Biochemist: The target is a DinB family protein from a Rhodocyclaceae bacterium.

Target sequence: MNASTGRSEAVDWKSHFETQIDYQIWANQILFESLSGLEPSALTRPEGLFFPSIHHTVDHLHVVLDLWAARLAGRDATADFHTIRQDDWSRLKAEIQQSLRTLGHWLGDRGEEFIDGEISYHRLGCALSRSSVRDVLVHLMGHFVHHRGQISAVATRLGAPAPEMDFLFYVRDLEAAEARMRG

Starting binder sequence: MDYREFFKTLDYEQAQDQEEKLLDWKEIVEILEELAKDNPEAEEIYEAQKEDLQEVMEAFLDFFEGGF

In silico complex, binder last:
Amino acid sequence: MNASTGRSEAVDWKSHFETQIDYQIWANQILFESLSGLEPSALTRPEGLFFPSIHHTVDHLHVVLDLWAARLAGRDATADFHTIRQDDWSRLKAEIQQSLRTLGHWLGDRGEEFIDGEISYHRLGCALSRSSVRDVLVHLMGHFVHHRGQISAVATRLGAPAPEMDFLFYVRDLEAAEARMRG
Amino acid sequence: MDYREFFKTLDYEQAQDQEEKLLDWKEIVEILEELAKDNPEAEEIYEAQKEDLQEVMEAFLDFFEGGF
């Protein structure tokens, strides 16, 4: 019996994405802690990002996450891209983490066949679109990594400590935590 | 015009202006849709405007939802 499953060598995609979502929550927390020494004005002023500040970039991540979570659930979704949706930094941090937890719990409640399927959705003013569920989840996970990298680059230029938020550090943290509980 | 290349040239404030204009245009197309129900001439205008809006909106949303 190999270490993955008792029945096949097939990838357990649902478990994989549940792990990936938990990783995003963990990495976001490390990033947010690394930002805690910056003056509040450094979070909101333009610093060369396209969503021009750190705060805008995190708000964008949350908006896009909620949009895709709605589409995955088969719900109508629109986004207002021309304003900041949550302008309170403490609430924004808590809300994005809660949206990720909600997505993870929701995904855990889906049957395995869901992860192998497609979703259909209308974007504002567009023809019907279809996407693989797995492609959407990969997109969301990569989108967080992409923007966390942009934020960290700006924040370290401003004097914040570099966050240790790579995926293998997360795996090592889990293994260490599990060893402590056994010991 | 290649709308995808155009949107890549915009800063955030310019992109906000474009989004607002696209939302206004969408509202006009919705009015045209209602007029088209009883008017063949309005239907032709509606279909042309809908097709143009879809092209531009797809380029904008691909750009904005994808981030940078």
């Amino acid at each position: 019996m190999n270490a993955s499953t008792g029945r096949s060598e097939a990838v357990d995609w649902k478990s994989h994405f549940e792990t990936q979502i938990d990783y995003q929550i963990w990495a976001n927390q490390i990033l947010f802690e690394s930002l805690s020494g910056l003056e509040p004005s450094a979070l909101t002023r333009p610093e060369g990002l396209f969503f021009p500040s750190i705060h805008h970039t995190v708000d964008h991540l949350h908006v896009v996450l909620d949009l895709w979570a709605a589409r995955l659930a088969g719900r109508d979704a629109t986004a207002d891209f021309h304003t900041i949706r949550q302008d309170d930094w403490s609430r924004l941090k808590a809300e994005i983490q809660q949206s990720l937890r909600t997505l993870g719990h929701w995904l855990g409640d889906r049957g395995e066949e869901f992860i192998d399927g497609e979703i259909s959705y209308h974007r504002l003013g567009c023809a019907l679109s279809r996407s693989s569920v797995r492609d959407v989840l990969v997109h969301l996970m990569g989108h967080f990594v992409h923007h966390r990298g942009q934020i960290s680059a700006v924040a370290t230029r401003l004097g914040a400590p570099a966050p240790e938020m790579d995926f293998l550090f997360y795996v090592r943290d889990l293994e260490a935590a599990e060893a402590r509980m056994r010991g | 015009m290649d709308y995808r290349e155009f949107f890549k040239t915009l800063d955030y404030e310019q992109a906000q202006d474009q989004e607002e204009k696209l939302l206004d245009w969408k509202e006009i197309v919705e009015i045209l849709e209602e007029l088209a129900k009883d008017n063949p001439e309005a239907e032709e205008i509606y279909e042309a405007q809908k097709e143009d809006l879809q092209e531009v909106m797809e380029a904008f949303l691909d750009f904005f939802e994808g981030g940078f």

Structural biologist: Every structure and binding outcome here is a prediction, with no measured affinity behind it.

Biochemist: What does E19Y do in the binder's second helix?

Structural biologist: It is expected to help, and this candidate becomes the parent sequence. Glu19 sits near the like charge of target Asp80. Tyrosine gives up hydrogen bonds to the backbone of target Phe81 and His82, but makes one to the Ala79 backbone and rests against Phe81, His82 and Leu124. Less repulsion and broader packing probably explain the gain.

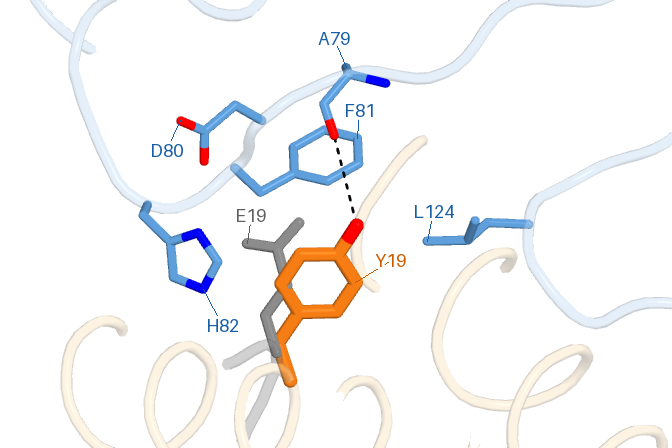
E19Y near target Ala79, Asp80, Phe81, His82 and Leu124, with the old side chain gray, the new one orange and target residues blue. Here and below, any dashes link polar atoms that lie close in one sampled model; the description keeps to bonds found in a majority of the models.

Biochemist: And E58Y/F63Y, in the third helix?

Structural biologist: The pair underperforms in silico and is dropped. Tyr58 extends beyond target Cys126 to Arg123 and Ala127, hydrogen-bonding to the latter's backbone. However, Tyr63 loses the phenylalanine's contact with target Phe50, and binder Met57 leaves target Gly125. Neither swap can be blamed separately.

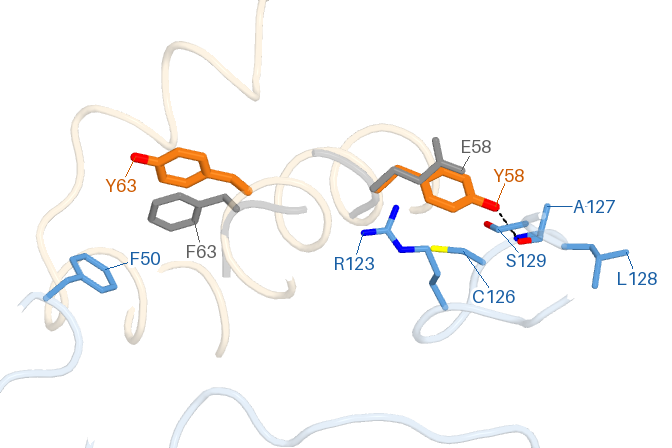
E58Y/F63Y with target Phe50, Arg123, Cys126 and Ala127.

Biochemist: How does E58R/F64E/G66A fare?

Structural biologist: It is computed to be unfavorable, so the parent sequence stays. Arg58 only grazes the target, and Ala66 loses glycine's backbone hydrogen bond to target His143. Glu64 hydrogen-bonds to target His82 but abandons Phe50 and Phe51. Replacing a ring with a charge in that aromatic patch may be costly.

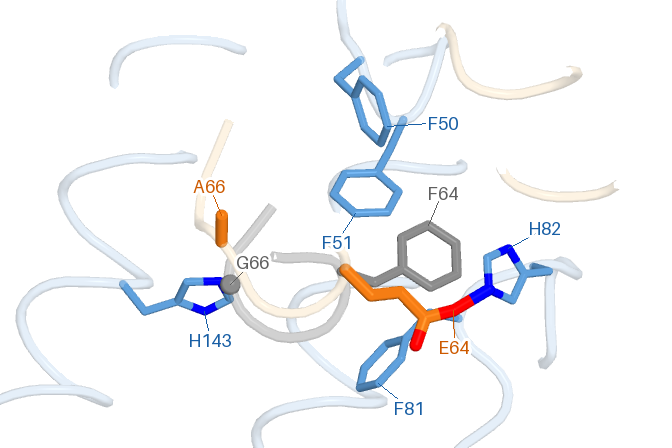
F64E/G66A with target Phe50, Phe51, Phe81, His82 and His143.

Biochemist: What about L53F/F68L?

Structural biologist: This candidate is predicted to stabilize the complex, and both swaps carry forward. In the third helix, Phe53 lies against target Gly125, which leucine hardly reached; glycine's exposed backbone plausibly suits a flat ring. Binder Gln54 gains a hydrogen bond to that backbone, although Met57 loses its contact there. At the binder's tip, Leu68 retains contact with target Phe50 and hydrogen-bonds through its backbone to Gln150.

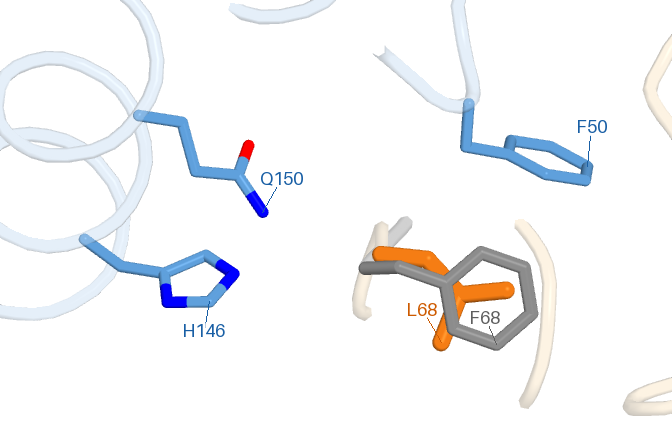
F68L with target Phe50, His146 and Gln150.

Biochemist: What happens with D62E/F64Y/G66D?

Structural biologist: It outperforms the parent sequence in silico and replaces it. Glu62 still touches target Arg123, but the salt bridge passes from binder position 62 to Asp66, whose backbone now hydrogen-bonds to target His139 instead of His143. Tyr64 remains among aromatics, trading target Phe51 for Phe50 while keeping Phe81. The relocated charge pair may matter, though the swaps share the credit.

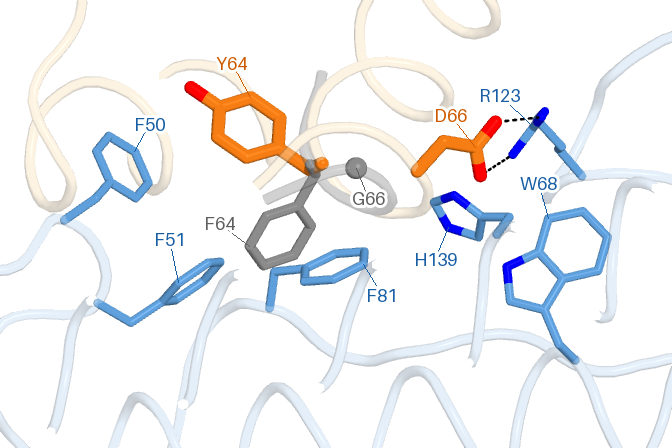
F64Y/G66D with target Phe50, Phe51, Phe81, Arg123 and His139.

Biochemist: Does Q14E change anything?

Structural biologist: It is computed to be about neutral and is not kept. Neither glutamine nor glutamate at this second-helix position holds a contact with the target. Binder Lys26 loses touch with target Gly125, at little apparent cost.

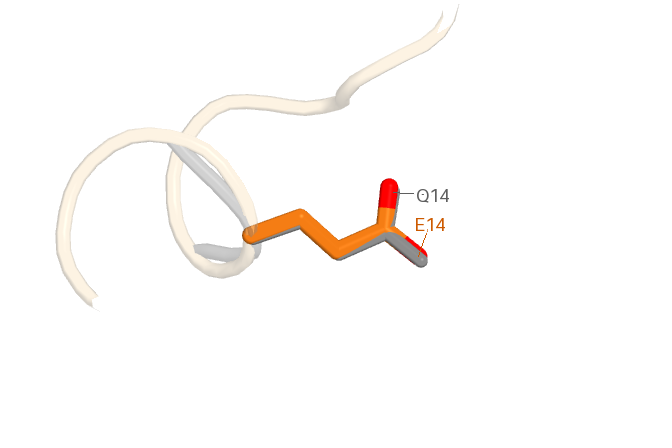
Q14E, with no target residue close enough to be drawn.

Biochemist: What is the prediction for K26Y/F63L?

Structural biologist: It is expected to help, giving a new parent sequence. Tyr26, in the second helix, meets target Leu124 and Gly125 as lysine did, perhaps offering a firmer surface. Position 63 has no lasting contact before or after. Elsewhere, binder Glu65 settles against target Arg123, binder Asp66 hydrogen-bonds to target Trp68, and the binder's Leu68 backbone regains a bond to target Gln150. The benefit may be partly indirect.

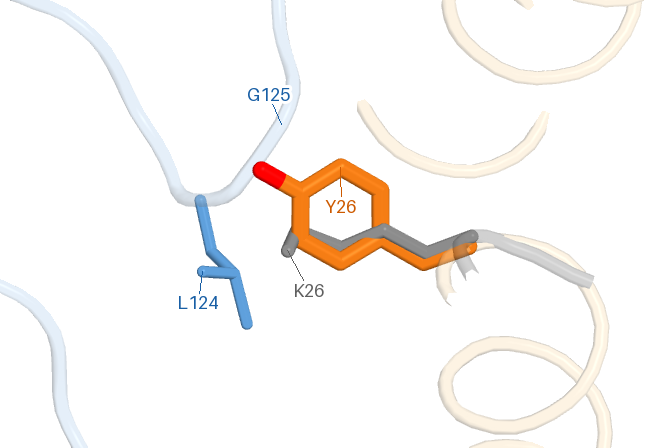
K26Y with target Leu124 and Gly125.

Biochemist: And Q54W?

Structural biologist: That is predicted to destabilize the complex greatly, so Gln54 stays. Glutamine hydrogen-bonds to the target's Gly125 backbone and touches Cys126 and Ala127. Tryptophan covers Leu124 through Cys126 but loses that bond, while binder Tyr26 and Phe53 both lose their hold on this loop. The bulky ring seems to displace useful neighbors.

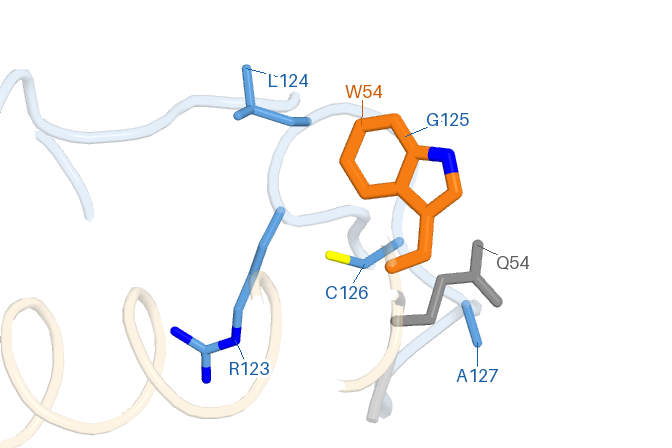
Q54W with the target loop from Arg123 to Ala127.

Biochemist: Where does D11V/E65Q come out?

Structural biologist: It underperforms badly in silico and is discarded. No reliable bound arrangement emerges, so the new contacts are unknown. In the parent sequence, loop residue Asp11 only brushes target Phe50, whereas Glu65 forms salt bridges with target Arg71 and Arg123. Neutralizing that charge is the likelier cause, though unproven.

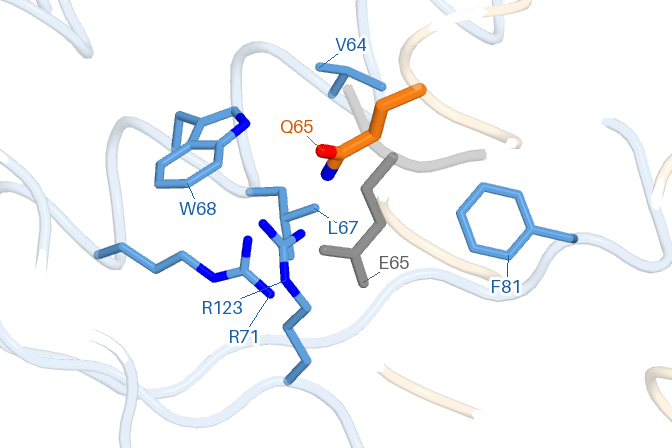
E65Q laid onto the earlier design's pose, with target Leu67, Arg71, Phe81 and Arg123.

Biochemist: How about Y19H/D66P?

Structural biologist: These swaps are expected to hurt severely, and neither is kept. His19 only skims target Ala79, Phe81 and His82, losing tyrosine's hydrogen bond and packing. Pro66 makes backbone hydrogen bonds to target His139 and His143 but cannot supply aspartate's links to Trp68 and Arg123. Proline may also strain the helix.

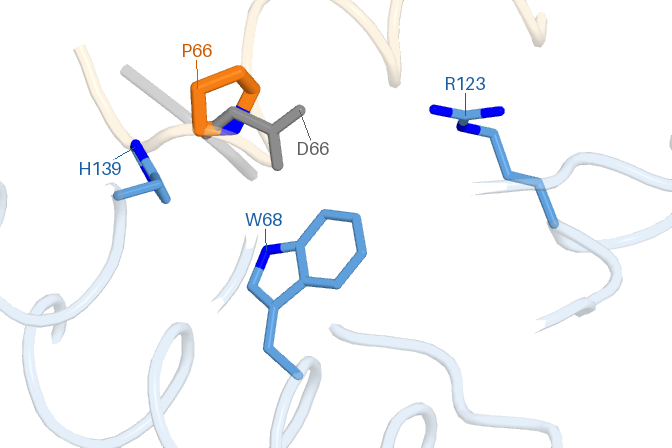
D66P with target Trp68, Arg123 and His139.

Biochemist: What comes of L10I/Q54N/G67N?

Structural biologist: The set is computed to be strongly unfavorable and is dropped. Binder loop positions 10 and 67 make only marginal contact before and after. Asn54, a methylene shorter than glutamine, loses the hydrogen bond to target Gly125 and scarcely reaches Cys126 or Ala127. Binder Asp66 also lets go of target Trp68. Lost reach at 54 is a plausible contributor.

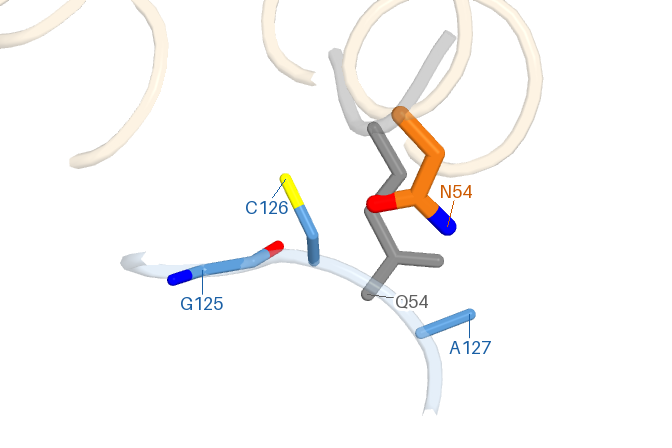
Q54N with target Gly125, Cys126 and Ala127.

Biochemist: What does E62D/D66S do?

Structural biologist: A large destabilization of the complex is predicted, so the parent sequence stands. Asp62 recovers its salt bridge to target Arg123, but both Ser66 and binder Glu65 lack theirs. Serine also loses the bond to target Trp68, and binder Met57 and Leu61 leave target Leu124. A bridge from position 62 apparently cannot compensate.

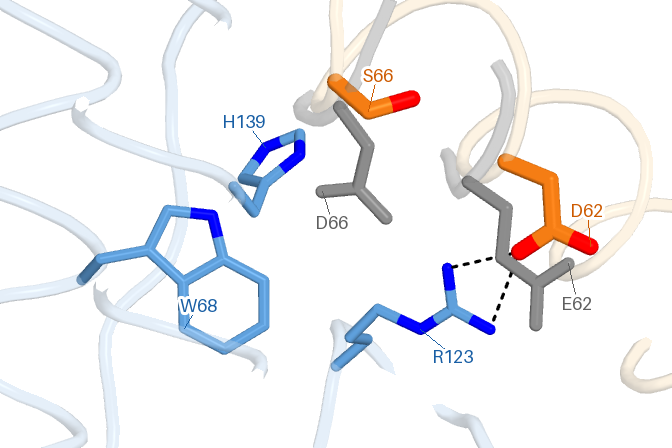
E62D/D66S with target Trp68, Arg123 and His139.

Biochemist: And D11N/Q54E/L68Y?

Structural biologist: In silico it underperforms, and it is set aside. Asn11 remains peripheral. Glu54 still touches target Cys126 and Ala127 but loses the bond to the Gly125 backbone, perhaps because a carboxylate lacks glutamine's donor group. Tyr68 keeps leucine's contacts with target Phe50 and Phe51, while its backbone bond shifts from Gln150 to His147. Binder Asp66 again loses target Trp68.

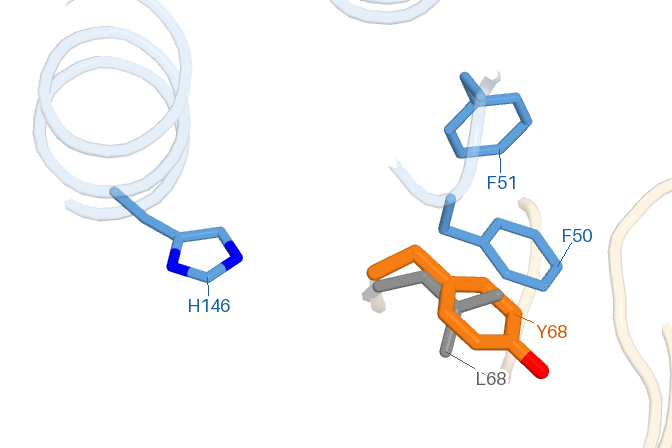
L68Y with target Phe50, Phe51 and His146.

Biochemist: How does Y19N/G67Q compare?

Structural biologist: It is expected to hurt considerably and goes no further. Asn19 keeps just a faint contact with target His82, seemingly too small to span Ala79 and Phe81 as tyrosine does. Gln67 finds no stable partner where glycine lay loosely near the target's histidines. Its binder neighbors, Asp66 and Leu68, lose hydrogen bonds to target Trp68 and Gln150, respectively.

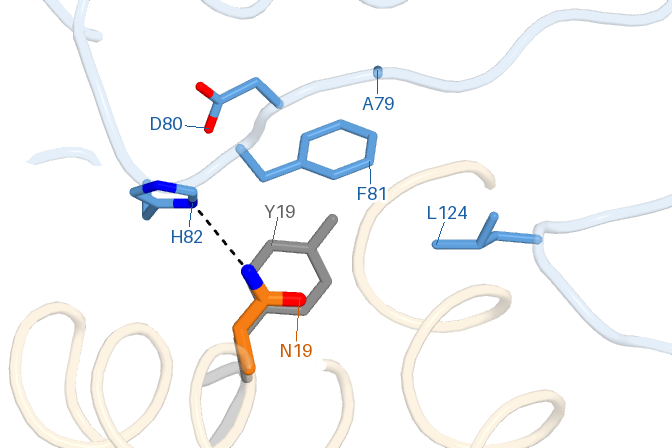
Y19N with target Ala79, Phe81, His82 and Leu124.

Biochemist: What about E58A/E65D?

Structural biologist: The computed effect is highly unfavorable, so both glutamates stay. Position 58 makes little contact either way. Asp65 retains target Leu67 and the salt bridge to Arg71, but loses Phe81 and Arg123. Charge alone seems insufficient here: glutamate's extra length probably lets it engage both arginines.

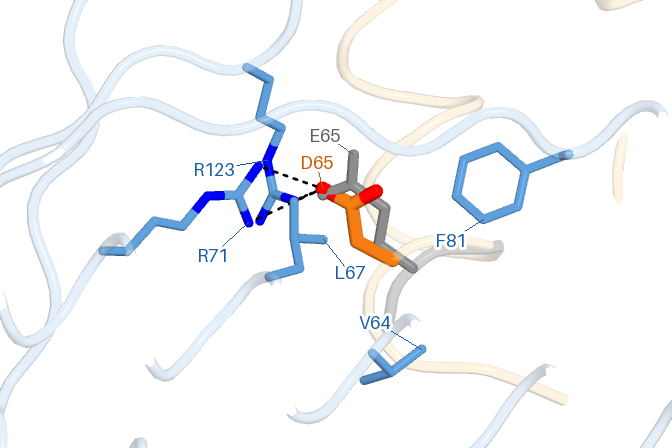
E65D with target Leu67, Arg71, Phe81 and Arg123.

Biochemist: What happens with E65W/D66Q?

Structural biologist: It is predicted to destabilize the complex severely and is discarded. The binder cannot be placed with confidence, leaving no new contacts to interpret. The swaps remove the acids that pair with target Arg71 and Arg123, which is a likely explanation, although tryptophan's bulk could contribute.

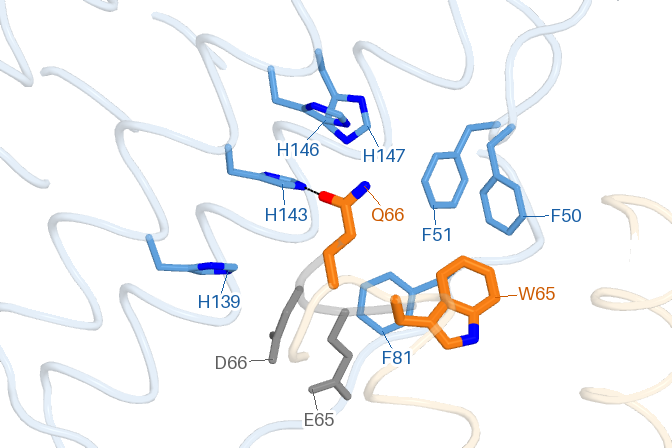
E65W/D66Q with target Phe50, Phe51, Phe81, His139 and His143.

Biochemist: And L10M?

Structural biologist: It performs about equally in silico, and the parent sequence keeps Leu10. Both side chains merely brush target Phe50 from the binder's loop, so the interface is essentially unchanged.

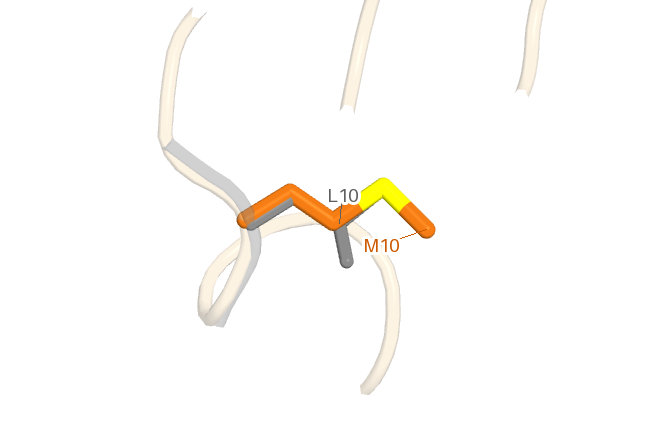
L10M, with no target residue close enough to be drawn.

Biochemist: What does D66H do?

Structural biologist: It is expected to hurt and is not adopted. His66 leans against target His139 and hydrogen-bonds through its backbone to His60, but loses aspartate's salt bridge to Arg123 and bond to Trp68. Binder Glu58 picks up a bridge to target Arg123, while binder Met57 and Leu61 leave target Leu124. As a lone swap, this supports a preference for aspartate here.

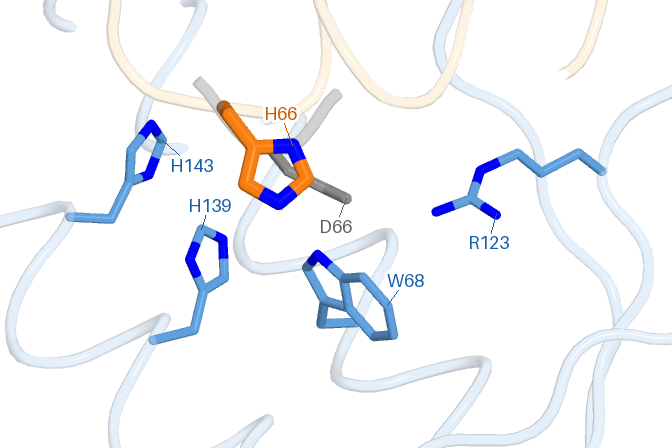
D66H with target Trp68, Arg123, His139 and His143.

Biochemist: Which design is best overall?

Structural biologist: The one carrying E19Y/K26Y/L53F/D62E/F63L/F64Y/G66D/F68L. It far outperforms the starting binder in silico, with a confidently predicted interface.

Final sequence: MDYREFFKTLDYEQAQDQYEKLLDWYEIVEILEELAKDNPEAEEIYEAQKEDFQEVMEAFLELYEDGL

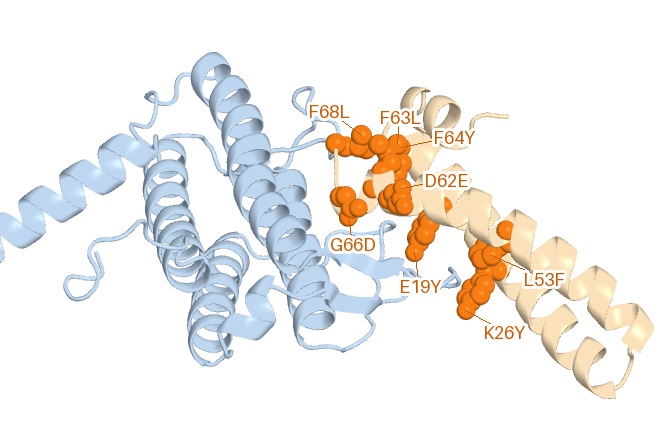
The whole final complex, with the target pale blue, the binder pale orange and side chains that differ from the start as orange spheres.

Biochemist: So what does this target want from a binder?

Structural biologist: The predictions favor acids at the end of the third helix: Glu65 reaching target Arg71 and Arg123, and Asp66 engaging target Arg123 and Trp68. They favor tyrosine at binder position 19, beside the target's Ala79 to His82 loop. The target's aromatic patch of Phe50, Phe51 and Phe81 is covered by binder Tyr12, Tyr64 and Leu68. Along the target's Leu124 to Ala127 loop, binder Gln54 supplies a hydrogen bond, surrounded by packing from Tyr26, Phe53, Met57 and Leu61.

The predictions argue against bulk at binder position 54, an acid at 19 and histidine at 66. Less certainly, because those swaps come in groups, they discourage shortening 19, 54 or 65, neutralizing 65, and putting a charge at 64. The swaps at peripheral positions 10 and 14 offer no predicted gain.